The target is TssL (long form), a type VI secretion system protein from an unclassified Pseudoalteromonas; the sequence here may be a single domain.

Target sequence: MVVKKSNDRIRISIKSESLFNQGNSQLLPSFQPILEKLALSLEGTKGRILITGHTDDTPISTDRYPSNWHLSLARATQVANSMAKSTNLSGRLWPEGKGAAEPIASNSDSASRSLNRRIEIDLLF

The site on the target spans a helical face from Trp69 to Ala84, a neighbouring strand from Leu93 to Gly97, and a loop carrying Asp63 and Arg64.

Starting minibinder, 91 residues: MKNLSFEKKKELFEQAYKDILEAKGLSVSGYIVYSEQMAEYAAEKGFSPEIIEKLEKAVEIYKKEKEPSLVAMYAFLLGVYKRLYELAKEA

This is the structural model for those sequences.
């Protein structure tokens, strides 16, 4: 989990492997308590919370996820749902999918692709 | 369907998104955020009846798995694609 602050937001970045099994949007039980603590810490703030899913460039097409974009959106949706439980955040949480469109590292090797498989949680000022 | 350009298809998708968002009254609370990637997928692959069948299947899968957030997500997308198809027939 990496936290960065800029002029217009606080960004929390989480590798997808910490949150989901490969090709899936169901949250791993081991990370649910961590998301709950994060969500509780955000209750004392104001503003929109944008939750953005990202994949690497490996194409997918399954009955559940017709494209990388669908997987990325479903993952963001599930994170938002988990954070909304037991908190007052429901109306502030905005899920978004980017598929493979916004890499932060090369897609040329396994380690770099792993960095692109991520969820970004942005508290917008 | 007519020979619509990639950009015209994206334009029709954005209109369909806006129509469904307005009809559902979802103007102010946490919802699926519009993105270029939604429109790009629609322009590339969304002008096929196959996509509606896939979205309907996804809705049914997540209903059986009792995942209401994903049901809502796919039901919203399904509505947008049905509206897109109507707009494309009129174009």
């Amino acid at each position: 989990m990496v936290v960065k602050k800029s002029n217009d937001r606080i960004r929390i970045s989480i590798k997808s492997e910490s949150l989901f099994n490969q090709g899936n949007s169901q949250l791993l039980p081991s990370f649910q308590p961590i998301l709950e603590k994060l969500a509780l810490s955000l209750e004392g703030t104001k503003g929109r919370i944008l939750i953005t899913g990202h994949t690497d460039d490996t194409p997918i097409s399954t009955d559940r996820y017709p494209s990388n974009w669908h997987l990325s959106l479903a993952r963001a949706t599930q994170v938002a749902n988990s954070m909304a439980k037991s908190t007052n955040l429901s109306g502030r949480l905005w899920p978004e999918g980017k598929g493979a469109a916004e890499p932060i590292a090369s897609n040329s090797d396994s380690a770099s692709r792993s960095l692109n498989r991520r969820i970004e949680i942005d508290l917008l000022f | 369907m007519k020979n619509l350009s990639f950009e015209k298809k994206k334009e029709l998708f954005e209109q369909a998104y806006k129509d469904i968002l307005e009809a559902k009254g979802l103007s102010v609370s946490g919802y699926i955020v519009y993105s270029e990637q939604m429109a790009e997928y629609a322009a590339e692959k969304g002008f096929s009846p196959e996509i509606i069948e896939k979205l309907e299947k996804a809705v049914e899968i997540y209903k059986k798995e009792k995942e209401p957030s994903l049901v809502a997500m796919y039901a919203f997308l399904l509505g947008v694609y049905k509206r897109l198809y109507e707009l494309a027939k009129e174009a």

All structures and binding effects are computed rather than measured.

## Candidate 1: I32T, K54E, M73L

Against the target, the I32T, K54E, M73L form is predicted to perform far worse than the starting design. Originally, binder Ile32 and Met73 both rest on target Leu73, and binder Lys54 on target Pro66. The candidate cannot be placed reliably. Disturbed hydrophobic packing may contribute, but no single change can be blamed.

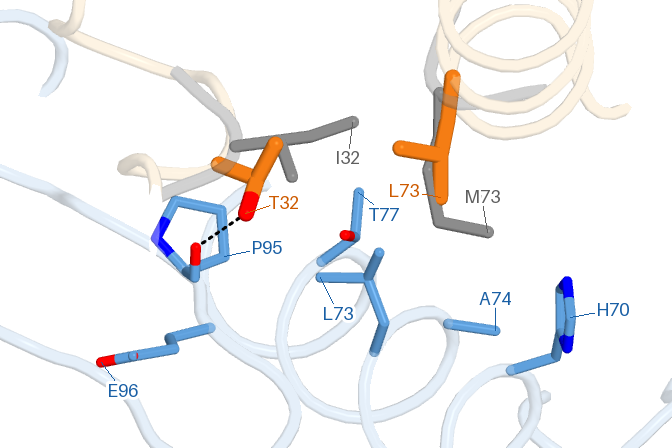
M73L and I32T near target Leu73, Ala74 and Pro95, with old side chains gray, new ones orange and target residues blue. Throughout, dashed lines are the polar contacts of just the one model drawn; the description keeps to bonds found in a majority of the models.

## Candidate 2: G30H, I32Y, Y62I

Here is the call for G30H, I32Y and Y62I: predicted binding is sharply down. Beforehand, binder Gly30 grazes target Trp94, Ile32 meets target Leu73, and Tyr62 lies against target Arg64 while hydrogen bonding to target Tyr65. No dependable pose remains. The two added rings may crowd the binder loop, though their effects are not isolated.

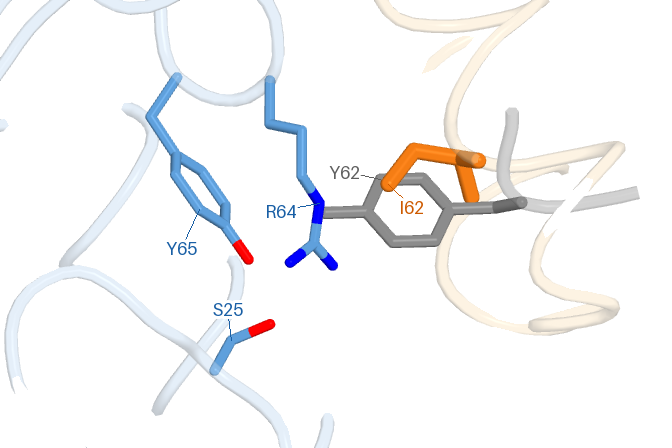
Y62I beside target Ser25, Arg64 and Tyr65.

## Candidate 3: I61L

I61L: a worse binder, by prediction. Ile61, in binder helix 3, leans on target Arg64, and with leucine the placement becomes uncertain. The two side chains are similarly sized and hydrophobic, so shape may matter.

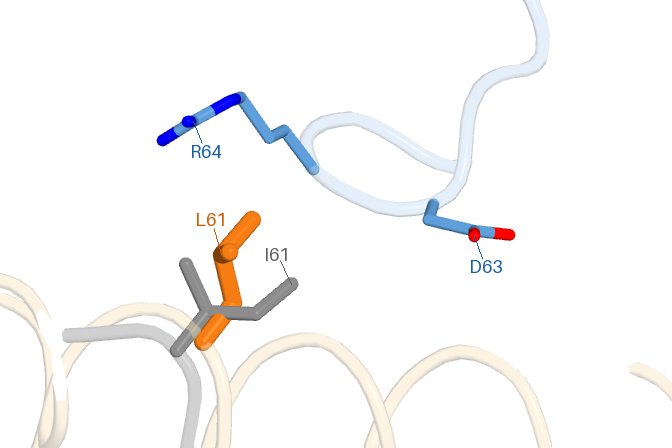
I61L beside target Asp63 and Arg64.

## Candidate 4: E56K

With E56K on the binder, computed affinity falls far below the working design's. Glu56, also in helix 3, has no persistent target partner, yet reversing its charge leaves no trustworthy pose. The contacts do not explain this. The starting sequence remains the working design.

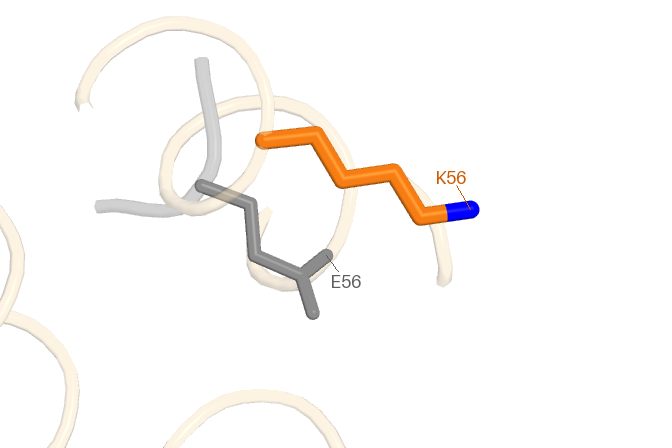
E56K, with no target residue near enough to draw.

## Candidate 5: Y31H

Against the target, the Y31H form is predicted to perform better than the working design. Either ring at this binder loop position only brushes target Leu93, Trp94 and Pro95. Elsewhere, binder Val33 gains packing with target Pro95, and binder Ile61 with target Asp63, so the benefit may be indirect. Y31H is kept.

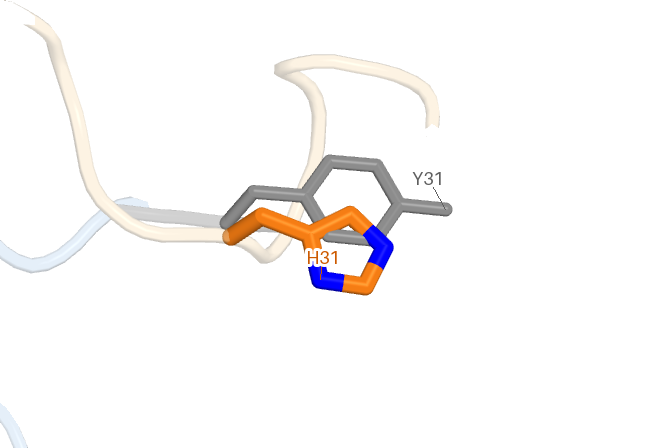
Y31H, with no target residue close enough to show.

## Candidate 6: I61K

The call for I61K: predicted binding is up. Binder Ile61 sits against target Asp63 and Arg64, whereas lysine finds no lasting partner, and other contacts with target Ser61, Tyr65 and Pro66 disappear. In exchange, binder Glu67 hydrogen bonds to target Gln26, and binder Ser69 gains packing with target Thr77 and a hydrogen bond to target Gln78. The binder may be settling toward the target helix. I61K carries forward.

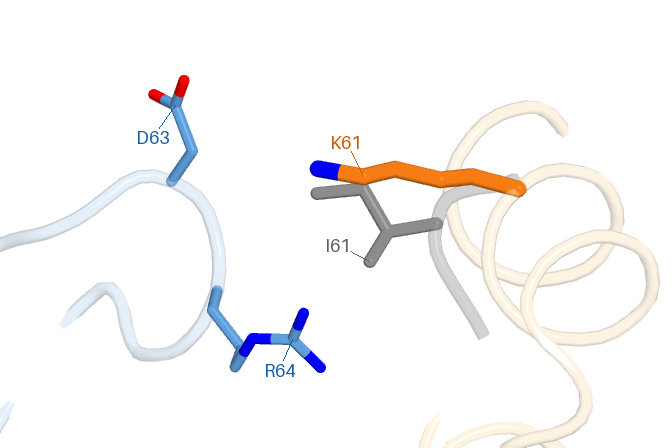
I61K near target Asp63 and Arg64.

## Candidate 7: K45E

K45E: a much worse predicted binder. Neither side chain at this helix 2 position holds a target contact. Binder Met73 gains target His70, but binder Val33 loses its packing with target Pro95, and binder Ser35 its hydrogen bond to the target Gly97 backbone. A looser hold on the strand may be the cost, though its link to the charge reversal is unclear.

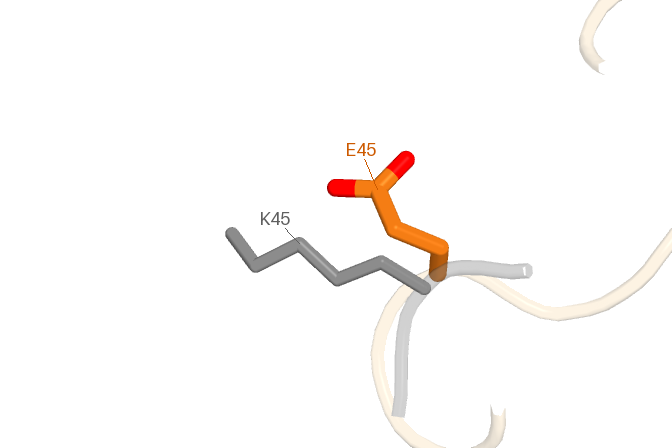
K45E, with no target residue within drawing range.

## Candidate 8: Q37T

With Q37T on the binder, modelled affinity drops steeply relative to the working design. Gln37, in binder helix 2, lies against target Trp69 and Ala101; the threonine form has no reliable placement. A short, branched side chain probably lacks glutamine's reach.

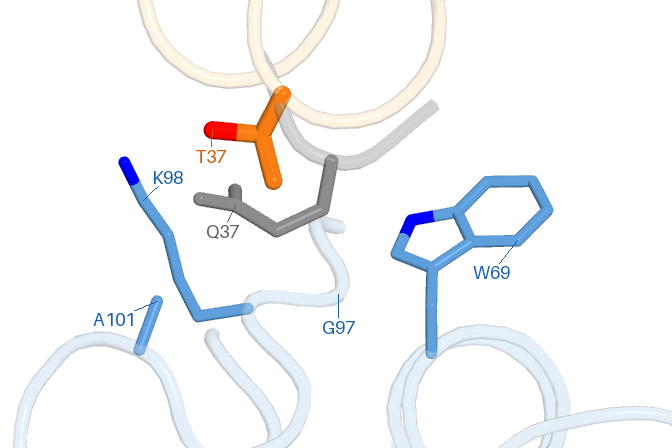
Q37T laid onto the earlier design's pose, beside target Trp69, Lys98 and Ala101.

## Candidate 9: S29F, V33A, S69V

Against the target, the S29F, V33A, S69V form is expected to outperform the working design. Binder Ser29 has no stable partner, while Phe29 nestles among target Thr77, Ala80, Asn81 and Pro95 and forms a backbone hydrogen bond with target Gly91. Binder Ala33 gives up valine's packing on target Pro95 but keeps the backbone bond to it. Binder Val69 trades serine's hydrogen bonds for packing alone, across target Thr77, Gln78 and Asn81.

Binder His31 also gains a backbone bond with target Leu93, while binder Ser35 loses its bond to target Trp69 and meets target Glu96. An aromatic ring filling the space between helix and strand plausibly helps, but the credit cannot be divided. All three changes are kept.

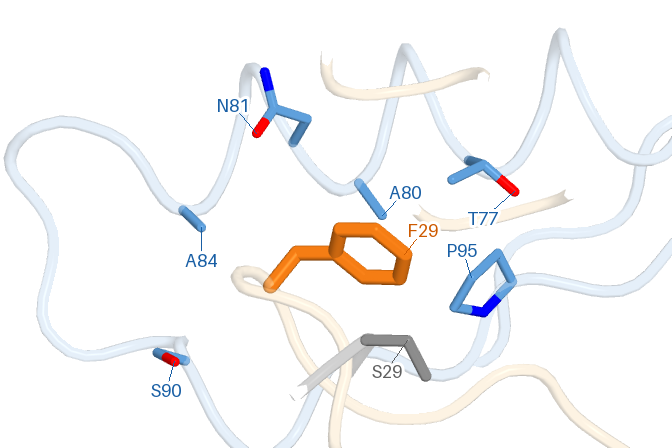
S29F, with the old binder laid onto the new pose, among target Thr77, Ala80, Asn81 and Pro95.

## Candidate 10: Y74F

Here is the call for Y74F: computed binding is far down. Tyr74, in binder helix 4, touches target His70 and hydrogen bonds to the target Arg64 backbone. Phenylalanine lacks only the hydroxyl yet yields no convincing pose, suggesting that this bond is an anchor.

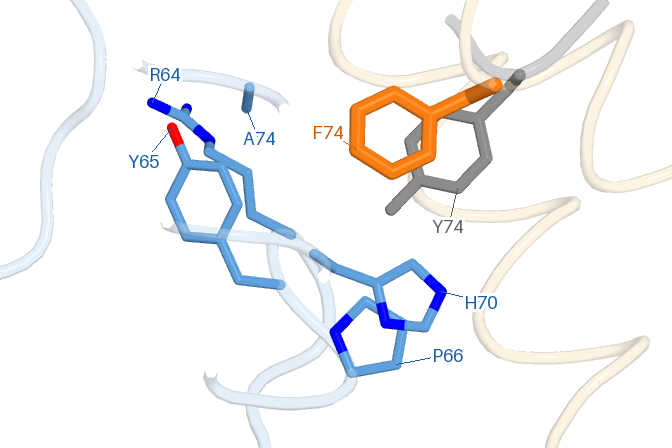
Y74F beside target Arg64, Tyr65 and His70.

## Candidate 11: Q37T

Q37T, now on the updated working design: a worse predicted binder. Binder Gln37 spans target Trp69, Lys98 and Ala101. Threonine keeps the first two and misses Ala101, consistent with insufficient length.

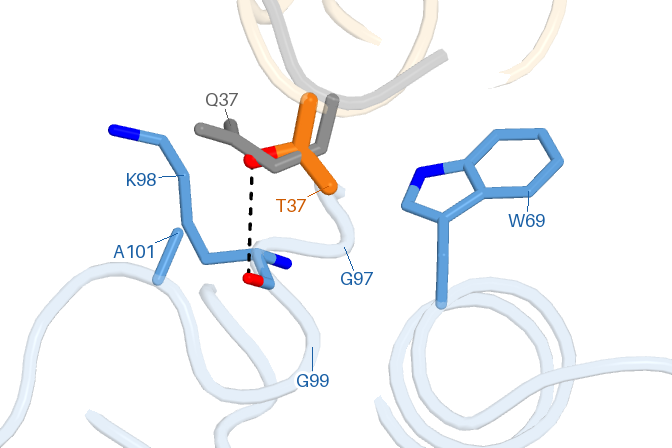
Q37T near target Trp69, Lys98 and Ala101.

## Candidate 12: Y34M

With Y34M on the binder, predicted affinity is greatly decreased. Binder Tyr34 only skims target Glu96, and methionine makes no sustained contact. However, the backbone bonds from binder Phe29 to target Gly91 and from binder His31 to target Leu93 both vanish. Tyrosine may support the loop shape that pairs with the strand, and it stays.

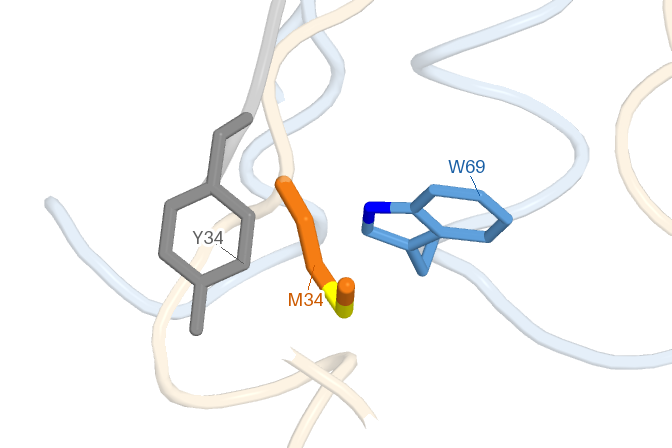
Y34M with target Trp69.

## Candidate 13: Y62L

Against the target, the Y62L form is predicted to do better than the working design. Leucine preserves this helix 3 position's packing against target Arg64. Binder Lys61 now forms a salt bridge with target Asp63, and binder Leu26 reaches target Ser90 and Gly91, although binder Phe29 loses its backbone bond to that glycine. The smaller side chain may let the binder seat differently. Y62L joins the working design.

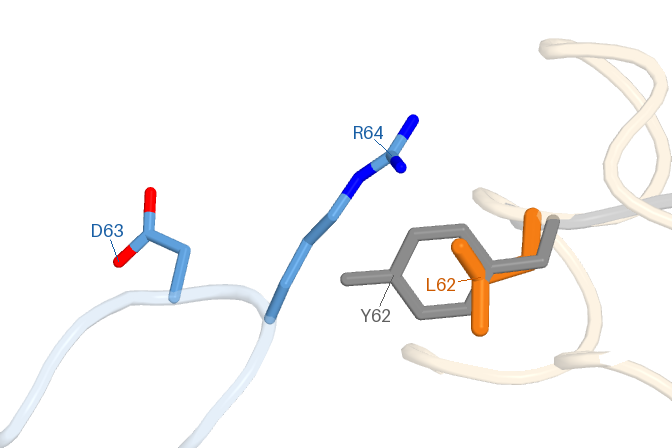
Y62L beside target Asp63 and Arg64.

## Candidate 14: Q37T

The call for Q37T in this background: modelled binding is sharply down. Threonine retains glutamine's contacts with target Lys98 and Ala101 but loses target Trp69, and binder Leu70 comes off target Arg64. Again, threonine appears too short to cover the whole patch.

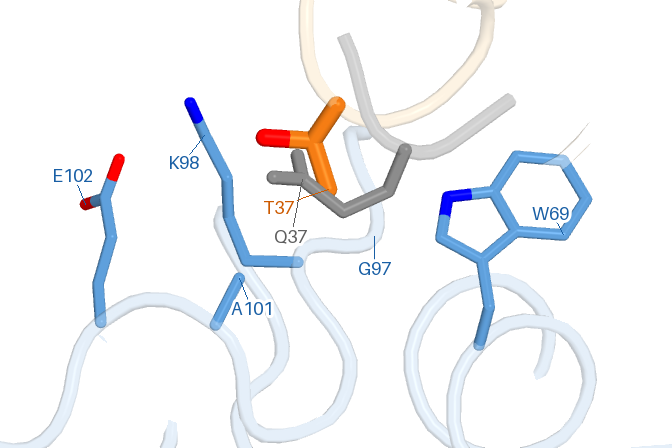
Q37T with target Trp69, Lys98, Ala101 and Glu102.

## Candidate 15: L70E

L70E: a far worse binder in the prediction. Leu70, in binder helix 4, lies against target Arg64 and Ala74. Glutamate instead forms a salt bridge with that arginine and a hydrogen bond to target Tyr65. Meanwhile, binder Leu62 and Glu67 lose their packing on the arginine, and binder Lys61 its bridge to target Asp63. The new charge pair seems to cost more in neighbouring contacts than it returns.

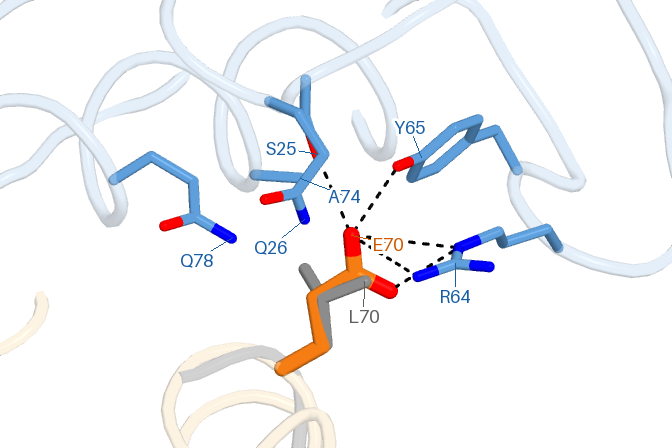
L70E among target Arg64, Tyr65, Ala74 and Gln78.

## Candidate 16: I32L

With I32L on the binder, expected affinity falls far below the working design's. Both side chains meet target Leu73. Contacts appear elsewhere with target Arg64, Pro66 and Gln78, but binder Leu21 leaves target Trp94, and binder Leu26 leaves target Ser90 and Gly91. Altered branching may tip the binder away from the strand side of the site. Ile32 stays.

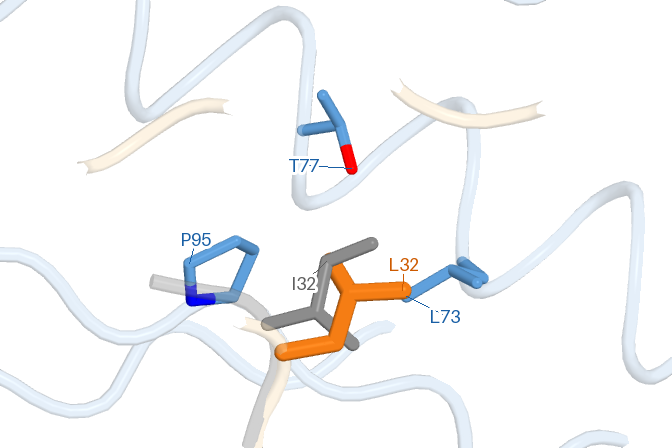
I32L beside target Leu73, Thr77 and Pro95.

## The resulting design

Candidate 13 is the best overall, with predicted binding far better than the start. It carries S29F, Y31H, V33A, I61K, Y62L and S69V.

Final sequence: MKNLSFEKKKELFEQAYKDILEAKGLSVFGHIAYSEQMAEYAAEKGFSPEIIEKLEKAVEKLKKEKEPVLVAMYAFLLGVYKRLYELAKEA

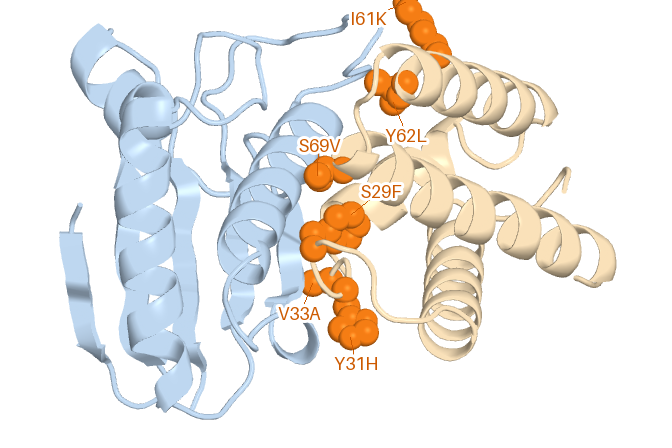
The whole final complex, with the target pale blue, the binder pale orange and side chains that differ from the start as orange spheres.

## What this target wants

Along the target strand, the predictions favor a binder loop that hydrogen bonds to the backbone through His31, Ala33 and Ser35, with branched Ile32 against target Leu73 and Tyr34 retained. Aromatic Phe29, small Ala33 and nonpolar Val69 are favored as a set. Across target Trp69, Lys98 and Ala101, binder position 37 does better with glutamine's reach.

Around target Arg64, the favored binder offers leucines at 62 and 70 for packing, glutamates at 65 and 67 for salt bridges, and the Tyr74 hydroxyl for the backbone, while Lys61 pairs with target Asp63.

The predictions disfavor threonine at binder position 37, leucine at 32 or 61, methionine at 34, glutamate at 70 and loss of the hydroxyl at 74. They also disfavor charge reversals at 45 and 56, even though neither position steadily touches the target.